Substitutions in a nanobody against a Streptomyces peptidase inhibitor

The target is a peptidase inhibitor family I36 protein from Streptomyces.

Target sequence: MRRLISRIVVGSLMAGGITALGAAPASAACQQFILYYHSNQQGACWHTNTSRPDLANTGPFSCDGDDCRGAGEPVKNNAASGWNWYDYVTAVVYYNSNYKGAYDVFRPLDKKNLVNTYNENASVTLAG

Starting nanobody, numbered sequentially along the chain: QVQLQESGGGLEQAGDSLRLSCAASGLTFGTSTFGWFRQAPGKEREFVAYIYGPPGITYYTNSVKGRFTISRDNAKNTVYLQMNSLKPEDTAVYYCARATDLMPLREPSSYAYWGQGTQVTVSS

Backbone model:
């Protein structure tokens, strides 16, 4: 029962949610490898745990907490910055679909603006 | 057809250097990911190093970091392993491989294409 209390509290108390106040992390934040609509990790975000050969097919940016600037916009050609939360995976953002063209490399834990693929980003590889 | 052929193995003394080559054919070389693995007698094949994708991002197992360097020459369709400060523990058959899965690149199962191997022997 103890190992299920937080799950039960979240599930059982979803009408009240008092004891689950601090436990709403499921919708909180992007994670893994993250792209942002604006520079400096601002605006809506999008994330992935797998390589994506065409960012047009991945679904759009979503609000990052209260920051919804760009939410609903396609990720393809609309990302300005990224953050790699992986501590062992390298992410590469490519100018063209299918991992082609100019690129920006995000080593583990890198947090930076896109330069070579600023607003011209079509695919992402994850490797590690 | 994809083919990989290692060369450059041999008998060396501890502290020496040796450069292995892996000639690749039948694939788009510059966008591919390659790894070096080794297998000592009585041991399982173990990861040594990889070079990833167009950027040429490299990663090394801890026991070779700082001593070995993986590189590639896209004009020659060749992957290299420069092995400096060789130790007897580096004695193994060395294999070049091409990845088909990018996670996890340190596992042999992520590689579908393998060379026949080249023997490296390091004596005290």
């Amino acid at each position: 029962m103890r190992r299920l209390i937080s799950r039960i509290v979240v599930g059982s108390l979803m009408a009240g949610g008092i004891t689950a106040l601090g436990a709403a992390p499921a919708s909180a934040a992007c994670q893994q490898f993250i792209l942002y609509y604006h520079s400096n990790q601002q605006g809506a975000c999008w994330h992935t745990n797998t390589s994506r050969p065409d960012l047009a097919n991945t679904g759009p940016f979503s609000c990052d907490g209260d920051d919804c600037r760009g939410a609903g916009e396609p990720v393809k050609n609309n990302a300005a910055s990224g953050w790699n939360w992986y501590d062992y995976v390298t992410a590469v953002v490519y100018y063209n679909s299918n991992y082609k063209g100019a690129y920006d490399v995000f080593r583990p834990l890198d947090k930076k603006n896109l330069v070579n693929t600023y607003n011209e980003n079509a695919s992402v590889t994850l490797a590690g | 057809q994809v083919q990989l052929q290692e060369s450059g193995g041999g008998l060396e003394q501890a502290g020496d250097s040796l450069r292995l080559s892996c000639a690749a054919s039948g694939l788009t070389f510059g966008t591919s990911t390659f790894g070096w693995f080794r297998q000592a007698p009585g041991k399982e094949r173990e990861f040594v190093a990889y070079i990833y994708g167009p950027p040429g991002i490299t990663y090394y197992t801890n026991s070779v970091k700082g001593r070995f360097t993986i590189s590639r020459d896209n004009a020659k369709n060749t992957v290299y392993l420069q092995m400096n400060s060789l130790k007897p523990e580096d004695t193994a058959v060395y294999y070049c491989a091409r990845a088909t899965d990018l996670m996890p690149l340190r596992e042999p199962s992520s590689y579908a294409y393998w060379g026949q191997g080249t023997q490296v022997t390091v004596s005290s």

All structures and effects on binding described here are model predictions, not measurements.

The first variant changes the nanobody's Tyr50 to His and Tyr52 to Arg in CDR2, and Leu102 to Arg and Pro104 to Ile in CDR3. It is less likely to bind, by the model, than the starting sequence. Neither sequence settles into a reliable position on the target, so there are no contacts to explain the difference. The starting sequence remains the template, the design on which new substitutions are made.

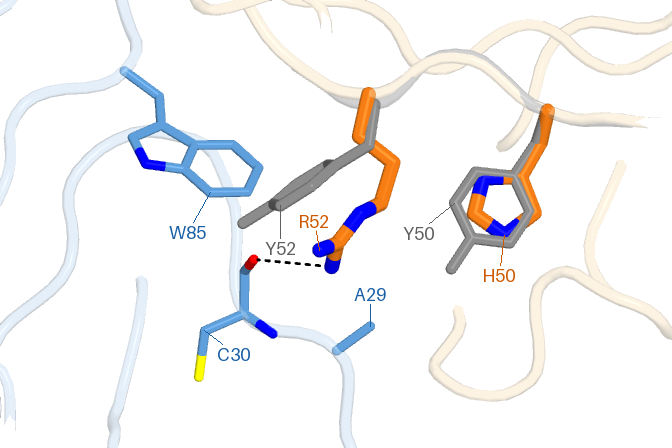
Tyr52 to Arg and Tyr50 to His near target Ala29, Cys30 and Trp85, with the template laid onto the variant's pose; old side chains are gray, new ones orange and target residues blue. Throughout, dashed lines are the polar contacts of just the one model drawn; the text counts only contacts that most of the models share.

Changing binder Pro55 to Leu in CDR2 decreases predicted affinity. Leucine frees a backbone that proline restrains, but placement is uncertain with either residue, and the cause cannot be read from the structures. The substitution is dropped.

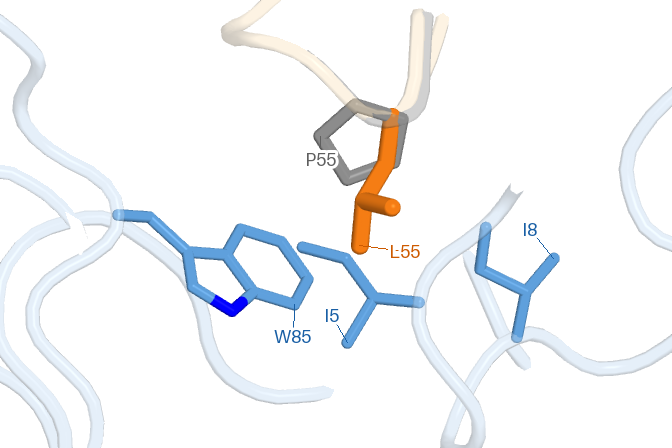
Pro55 to Leu near target Ile5, Ile8 and Trp85, with the template laid onto the variant's pose.

With Leu102 to Val, Met103 to Phe and Arg106 to Pro, all in CDR3, the nanobody comes out behind in the prediction. The loop gains an aromatic ring and loses a charge, yet there is still no dependable binding mode to interpret. The template is unchanged.

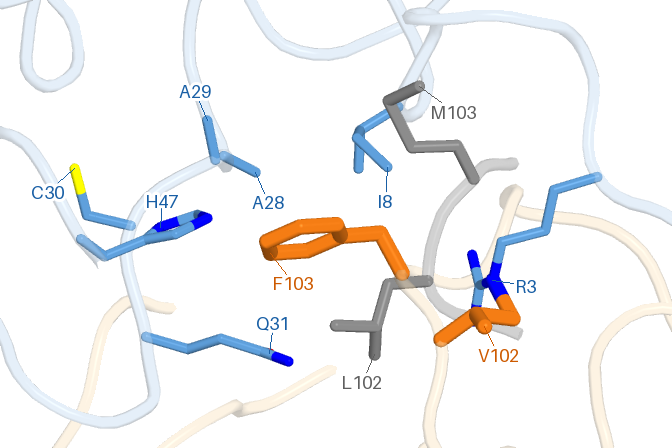
Met103 to Phe and Leu102 to Val near target Arg3, Ile8, Cys30 and His47, with the template laid onto the variant's pose.

Next, CDR2 Tyr52 is changed to Ala. Predicted affinity increases greatly, and the model now places the nanobody with confidence. Ala52 itself only grazes target Ala127, while binder Tyr50 packs on that residue and Met103 lies against target Tyr86, Val89, Leu126 and Gly128. Since alanine contributes so little contact, the likely explanation is that tyrosine at this position is a poor match for the site, and removing it lets the surrounding loops settle. This variant becomes the template.

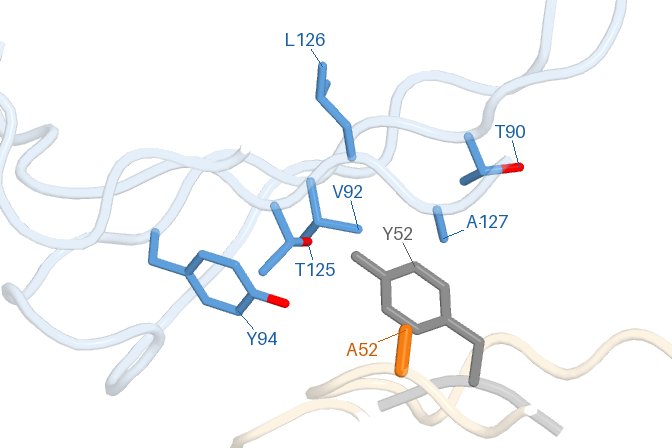
Tyr52 to Ala, with target Thr90, Val92, Tyr94 and Thr125 through Ala127.

A variant combining Gly30 to Ser in CDR1, Gly56 to Asp in CDR2, and Met103 to Leu and Pro104 to Tyr in CDR3 is expected to be a stronger binder. Positions 30 and 56 make no stable contact before or after. Leu103 keeps methionine's packing on target Val89 and Leu126, gives up Tyr86 and Gly128, and hydrogen bonds through its backbone to target Tyr88. Tyr104 brushes target Tyr88 and Gly128, little more than the proline does at Gly128.

Elsewhere, binder Leu102 gains a backbone-to-backbone hydrogen bond with target Gly128, and Leu105 packs on the same residue. Binder Thr31 loses its hydrogen bond to the backbone of target Asn98, and Tyr50 loses both its packing on Ala127 and its bond to the Gly128 backbone. The gain may come from CDR3 taking a firmer hold on the target's C-terminus, though no single substitution can be credited. All four are carried forward.

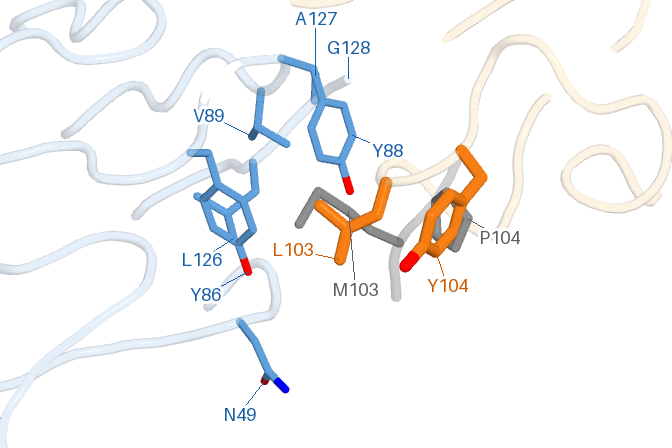
Met103 to Leu and Pro104 to Tyr, with target Tyr86, Tyr88, Val89 and Leu126 through Gly128.

Pro55 to Leu, Leu103 to Phe and Tyr104 to Trp together leave the nanobody far less likely to bind, by the model. In the template, Pro55 rests on target Val92, Tyr103 and Val105, and binder Leu103 on target Val89 and Leu126. The variant has no reliable placement. All three replacements are hydrophobic and larger, which suggests that shape matters here as well as nonpolar character. None is kept.

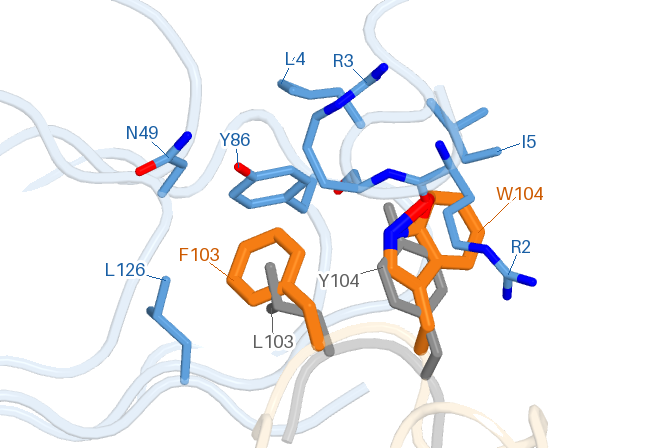
Leu103 to Phe and Tyr104 to Trp, with target Arg2 through Ile5, Asn49, Tyr86 and Leu126.

The next variant carries Gly53 to Ala and Pro54 to Tyr in CDR2, with Leu103 to Asn in CDR3. It comes out far behind in the prediction, and its position on the target becomes uncertain. The template's Gly53 lightly touches target Tyr94, to which the Pro54 backbone hydrogen bonds. Replacing a glycine and a proline could reshape this turn, while asparagine brings a polar amide to the nonpolar Val89 and Leu126. Either could account for the loss, and the template stays.

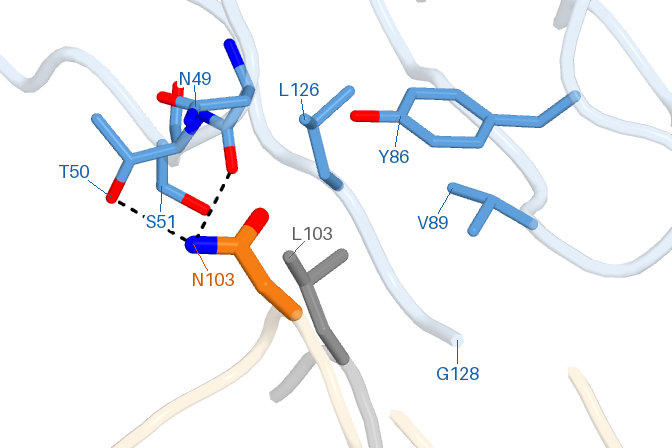
Leu103 to Asn, with target Asn49 through Ser51, Tyr86, Val89, Leu126 and Gly128.

When binder Gly53 goes to His, Ile57 to Ala and Leu102 to Phe, predicted affinity decreases sharply. The model no longer finds a convincing complex. Alanine is probably too short to reproduce the packing of CDR2 Ile57 on target Thr90, and the new rings may disturb the turn beside target Tyr94 or the backbone bond from position 102 to Gly128. These effects cannot be separated, and the variant is set aside.

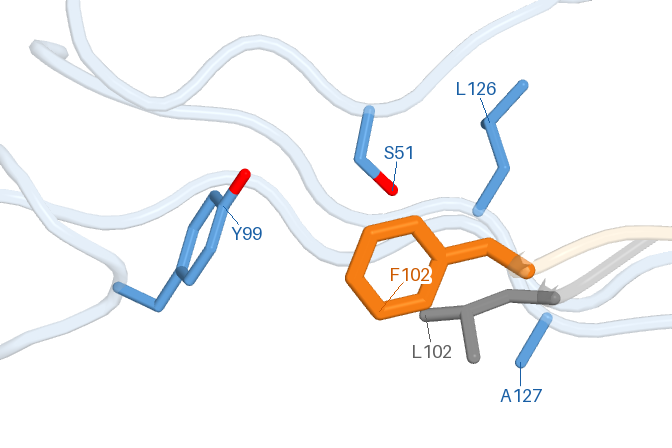
Leu102 to Phe, with target Ser51, Tyr99, Leu126 and Ala127.

Binder Leu103 to Glu, made alone, is expected to give a much weaker binder. Leucine's packing on target Val89 and Leu126 and its backbone bond to Tyr88 give way to an unresolved pose. Burying a carboxylate against hydrocarbon side chains costs it its water without supplying a partner, so this position appears to need a nonpolar residue. The template keeps Leu103.

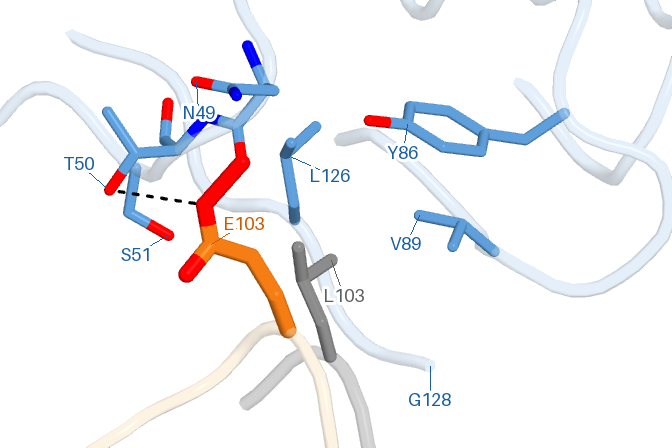
Leu103 to Glu, with target Asn49 through Ser51, Tyr86, Val89, Leu126 and Gly128.

Three CDR3 substitutions follow: Thr100 to Lys, Leu102 to Ser and Leu103 to Ile. This variant comes out ahead in the prediction. Position 100 has no lasting contact either way. Ser102 no longer makes the backbone-to-backbone hydrogen bond with target Gly128, but Ile103 takes it over. Isoleucine still packs on target Leu126 and reaches Thr50, leaving Val89 and the bond to Tyr88. Binder Tyr50 regains target Ala127, while Leu105 loses its packing on Gly128.

The loop seems to shift while preserving both a nonpolar contact and its hold on the terminus. This exchange of contacts does not clearly explain the gain. The variant is the new template.

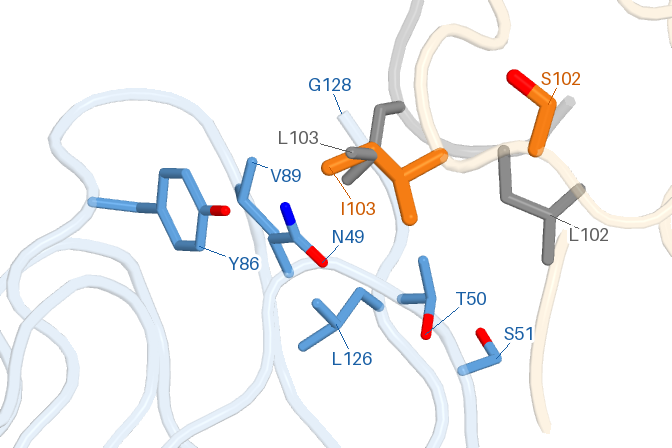
Leu103 to Ile and Leu102 to Ser, with target Asn49 through Ser51, Tyr86, Val89, Leu126 and Gly128.

For Gly53 to Pro, Pro54 to Met and Ile103 to Arg, the model makes binding far less likely. No trustworthy pose remains. In the template, Pro54 both packs on target Tyr94 and bonds to it through the backbone, and Ile103 sits on target Thr50 and Leu126. A charge at 103 may be unwelcome, as glutamate suggests, but moving the proline within the CDR2 turn could be just as disruptive. All three are discarded.

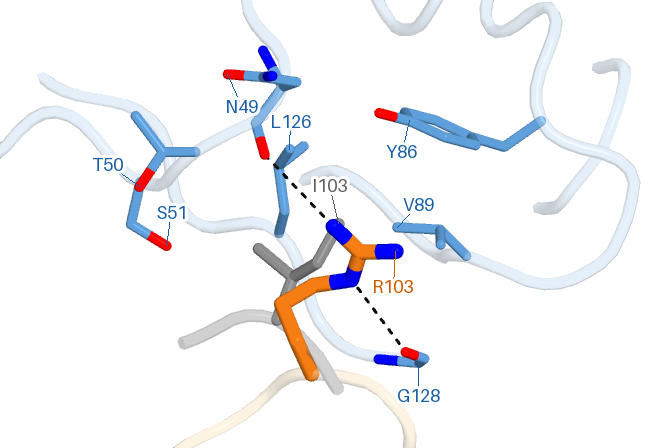
Ile103 to Arg, with target Asn49 through Ser51, Tyr86, Val89, Leu126 and Gly128.

Changing Thr31 to Asp in CDR1, Pro54 to Val in CDR2 and Leu105 to Ile in CDR3 causes a large decrease in predicted affinity. The complex is still well defined. Asp31 loses threonine's packing on target Tyr99, Val54 keeps the backbone bond to target Tyr94 but stops packing on it, and binder Pro55 loses target Val105.

CDR3, meanwhile, gains contacts. Ile105 retains target Ala127 and adds packing and a backbone-to-backbone bond at Gly128, Tyr104 packs on target Tyr88, and Arg106 bonds to the Tyr88 backbone. In CDR2, Ile57 reaches target Val105. The lost packing on the two tyrosines may outweigh these additions, but the contacts alone do not account for so large a drop. The template is retained.

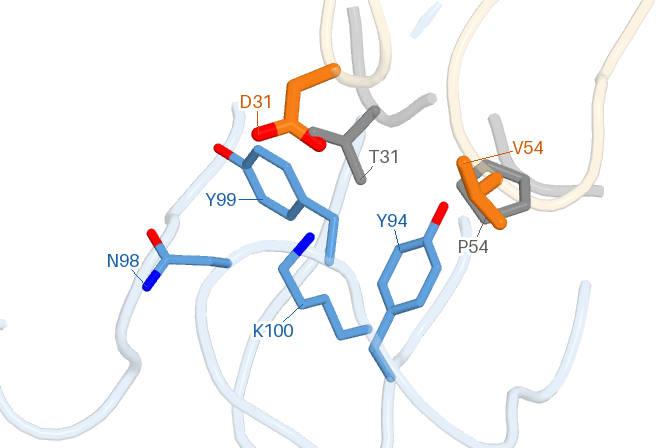
Pro54 to Val and Thr31 to Asp, with target Tyr94, Asn98, Tyr99 and Lys100.

With Ala52 to Trp in CDR2, and Ser102 to Leu and Ile103 to Met in CDR3, predicted affinity increases. Where alanine only skims target Ala127, tryptophan spreads across Thr90, Val92, Thr125 and Ala127, small strand residues whose methyl groups suit a broad ring. Leu102 packs on Ala127 and recovers the backbone-to-backbone bond with Gly128 from position 103. Met103 trades target Thr50 for Tyr86 and Val89, keeps Leu126, and bonds through its backbone to Tyr88. Binder Leu105 regains target Gly128, while Thr31 loses Tyr99 and Tyr50 loses Ala127.

The wider nonpolar coverage is a plausible source of the gain, though it belongs to the three substitutions jointly. Tryptophan's fit also suggests that bulk alone is not the trouble with tyrosine at 52; ring shape, the hydroxyl or the other intervening substitutions may matter. This becomes the template, with 102 and 103 back at their starting residues.

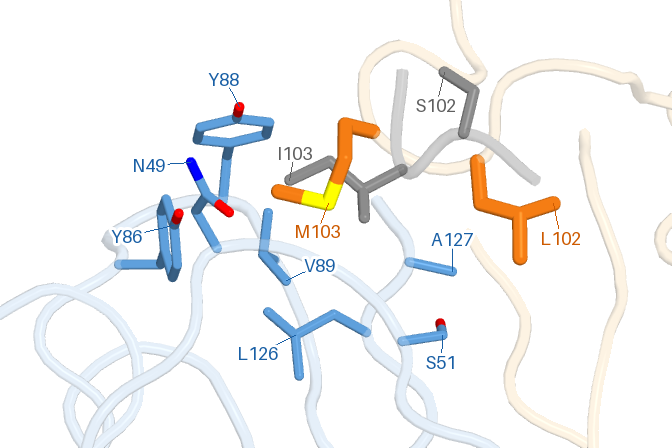
Ile103 to Met and Ser102 to Leu, with target Tyr86, Tyr88, Val89, Leu126 and Ala127.

A variant with Leu102 to Tyr, Met103 to Trp and Leu105 to Tyr is expected to be a far weaker binder. In the template, both leucines pack on target Ala127 and make backbone bonds with Gly128, and methionine fits against Tyr86, Val89 and Leu126. With three rigid rings in their place, the model cannot position the nanobody reliably, perhaps because they crowd the target's terminus. They are not adopted.

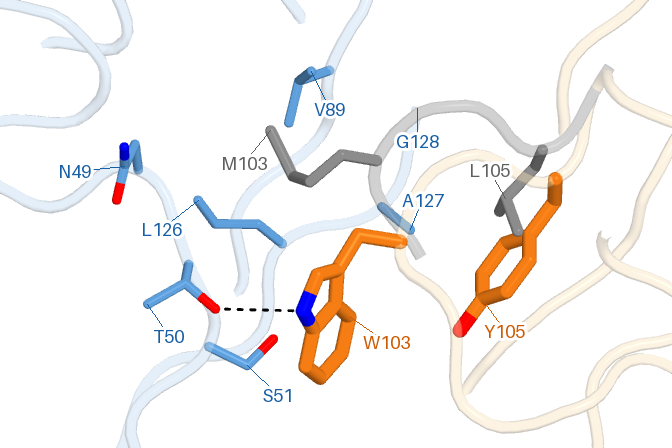
Met103 to Trp and Leu105 to Tyr, with target Asn49 through Ser51, Val89 and Leu126 through Gly128.

Leu102 to Tyr on its own comes out behind in the prediction. Tyrosine keeps both the packing on target Ala127 and the backbone bond with Gly128, so the contacts offer no reason for the decline. The loss is smaller than with all three aromatics, implying that the substitutions at 103, 105 or both add to the damage there. Leu102 stays.

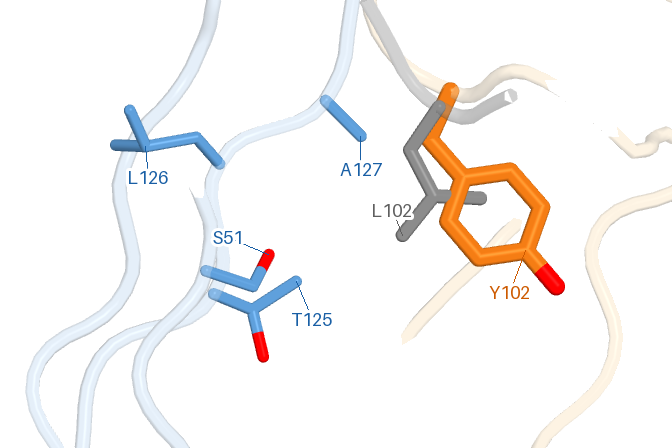
Leu102 to Tyr, with target Ser51, Thr125, Leu126 and Ala127.

Ser32 to Gly in CDR1, Trp52 to Gln and Pro55 to Gly in CDR2, and Leu102 to Gly in CDR3 together reduce predicted affinity steeply. The pose becomes uncertain. Ser32 has no persistent contact to lose, but the others give up tryptophan's broad footprint, proline's packing on target Tyr103 and Val105, and leucine's on Ala127. Three new glycines probably also loosen the loops. The template stands.

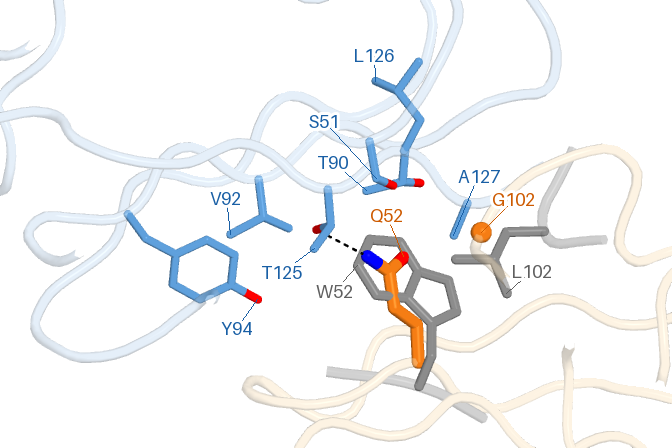
Trp52 to Gln and Leu102 to Gly, with target Thr90, Val92, Tyr94 and Thr125 through Ala127.

Binder Tyr50 to Ser, Trp52 to Lys and Tyr104 to Asn yield a variant that is much less likely to bind, by the model. Again no dependable complex forms. The template's Tyr50 packs on target Gly128, while Tyr104 has only glancing contact with Tyr88 and Gly128. A flexible, charged lysine seems a poor replacement for tryptophan over target Val92 and Ala127, though the loss of either tyrosine may contribute. The variant is dropped.

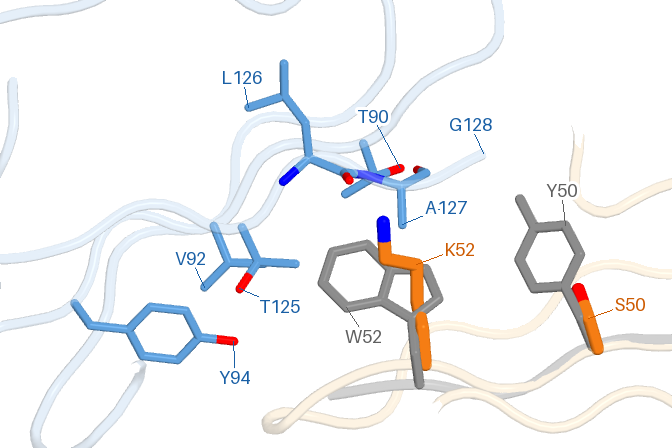
Trp52 to Lys and Tyr50 to Ser, with target Thr90, Val92, Tyr94 and Thr125 through Gly128, and the variant laid onto the template's pose.

The best design overall is the template made by Ala52 to Trp, Ser102 to Leu and Ile103 to Met. It differs from the start by Gly30 to Ser, Tyr52 to Trp, Gly56 to Asp, Thr100 to Lys and Pro104 to Tyr. It is expected to be a far stronger binder than the start, and its interface is predicted with confidence.

Final sequence: QVQLQESGGGLEQAGDSLRLSCAASGLTFSTSTFGWFRQAPGKEREFVAYIWGPPDITYYTNSVKGRFTISRDNAKNTVYLQMNSLKPEDTAVYYCARAKDLMYLREPSSYAYWGQGTQVTVSS

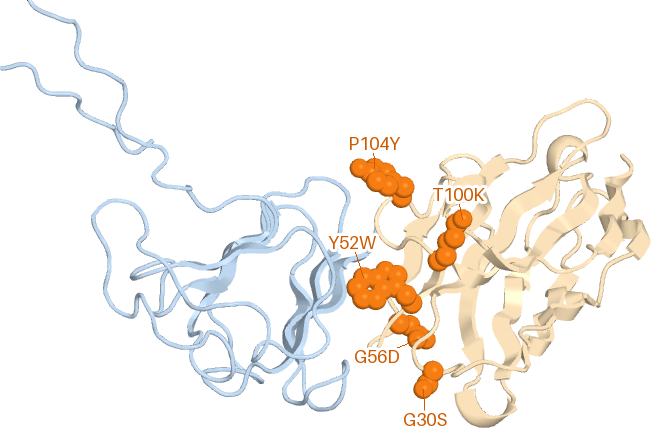
The final complex, with the target in pale blue, the nanobody in pale orange and the side chains that differ from the start as orange spheres.

Against this target, the predictions favor largely nonpolar packing secured by backbone hydrogen bonds. In CDR2, they favor Trp52 over target Thr90, Val92, Thr125 and Ala127; alanine also works at 52 and does far better than the original tyrosine. Around it they favor keeping Gly53, Pro54 against target Tyr94, Pro55 against Tyr103 and Val105, Ile57 on Thr90 and Val92, and Tyr50 on Gly128, although most of these are tested only in combination.

In CDR3, the predictions favor an aliphatic side chain at 103, whether Met, Leu or Ile, against target Leu126 and its neighbors. They also favor leucines at 102 and 105, packing on Ala127 while their backbones bond with Gly128, though serine at 102 is tolerated alongside Ile103. The clearest things to avoid are glutamate at 103 and tyrosine at 52 or 102. With less certainty, since they come with other substitutions, the predictions also disfavor other polar or aromatic residues at 103, charged or amide side chains at 52, and changes to the Gly53, Pro54 and Pro55 turn.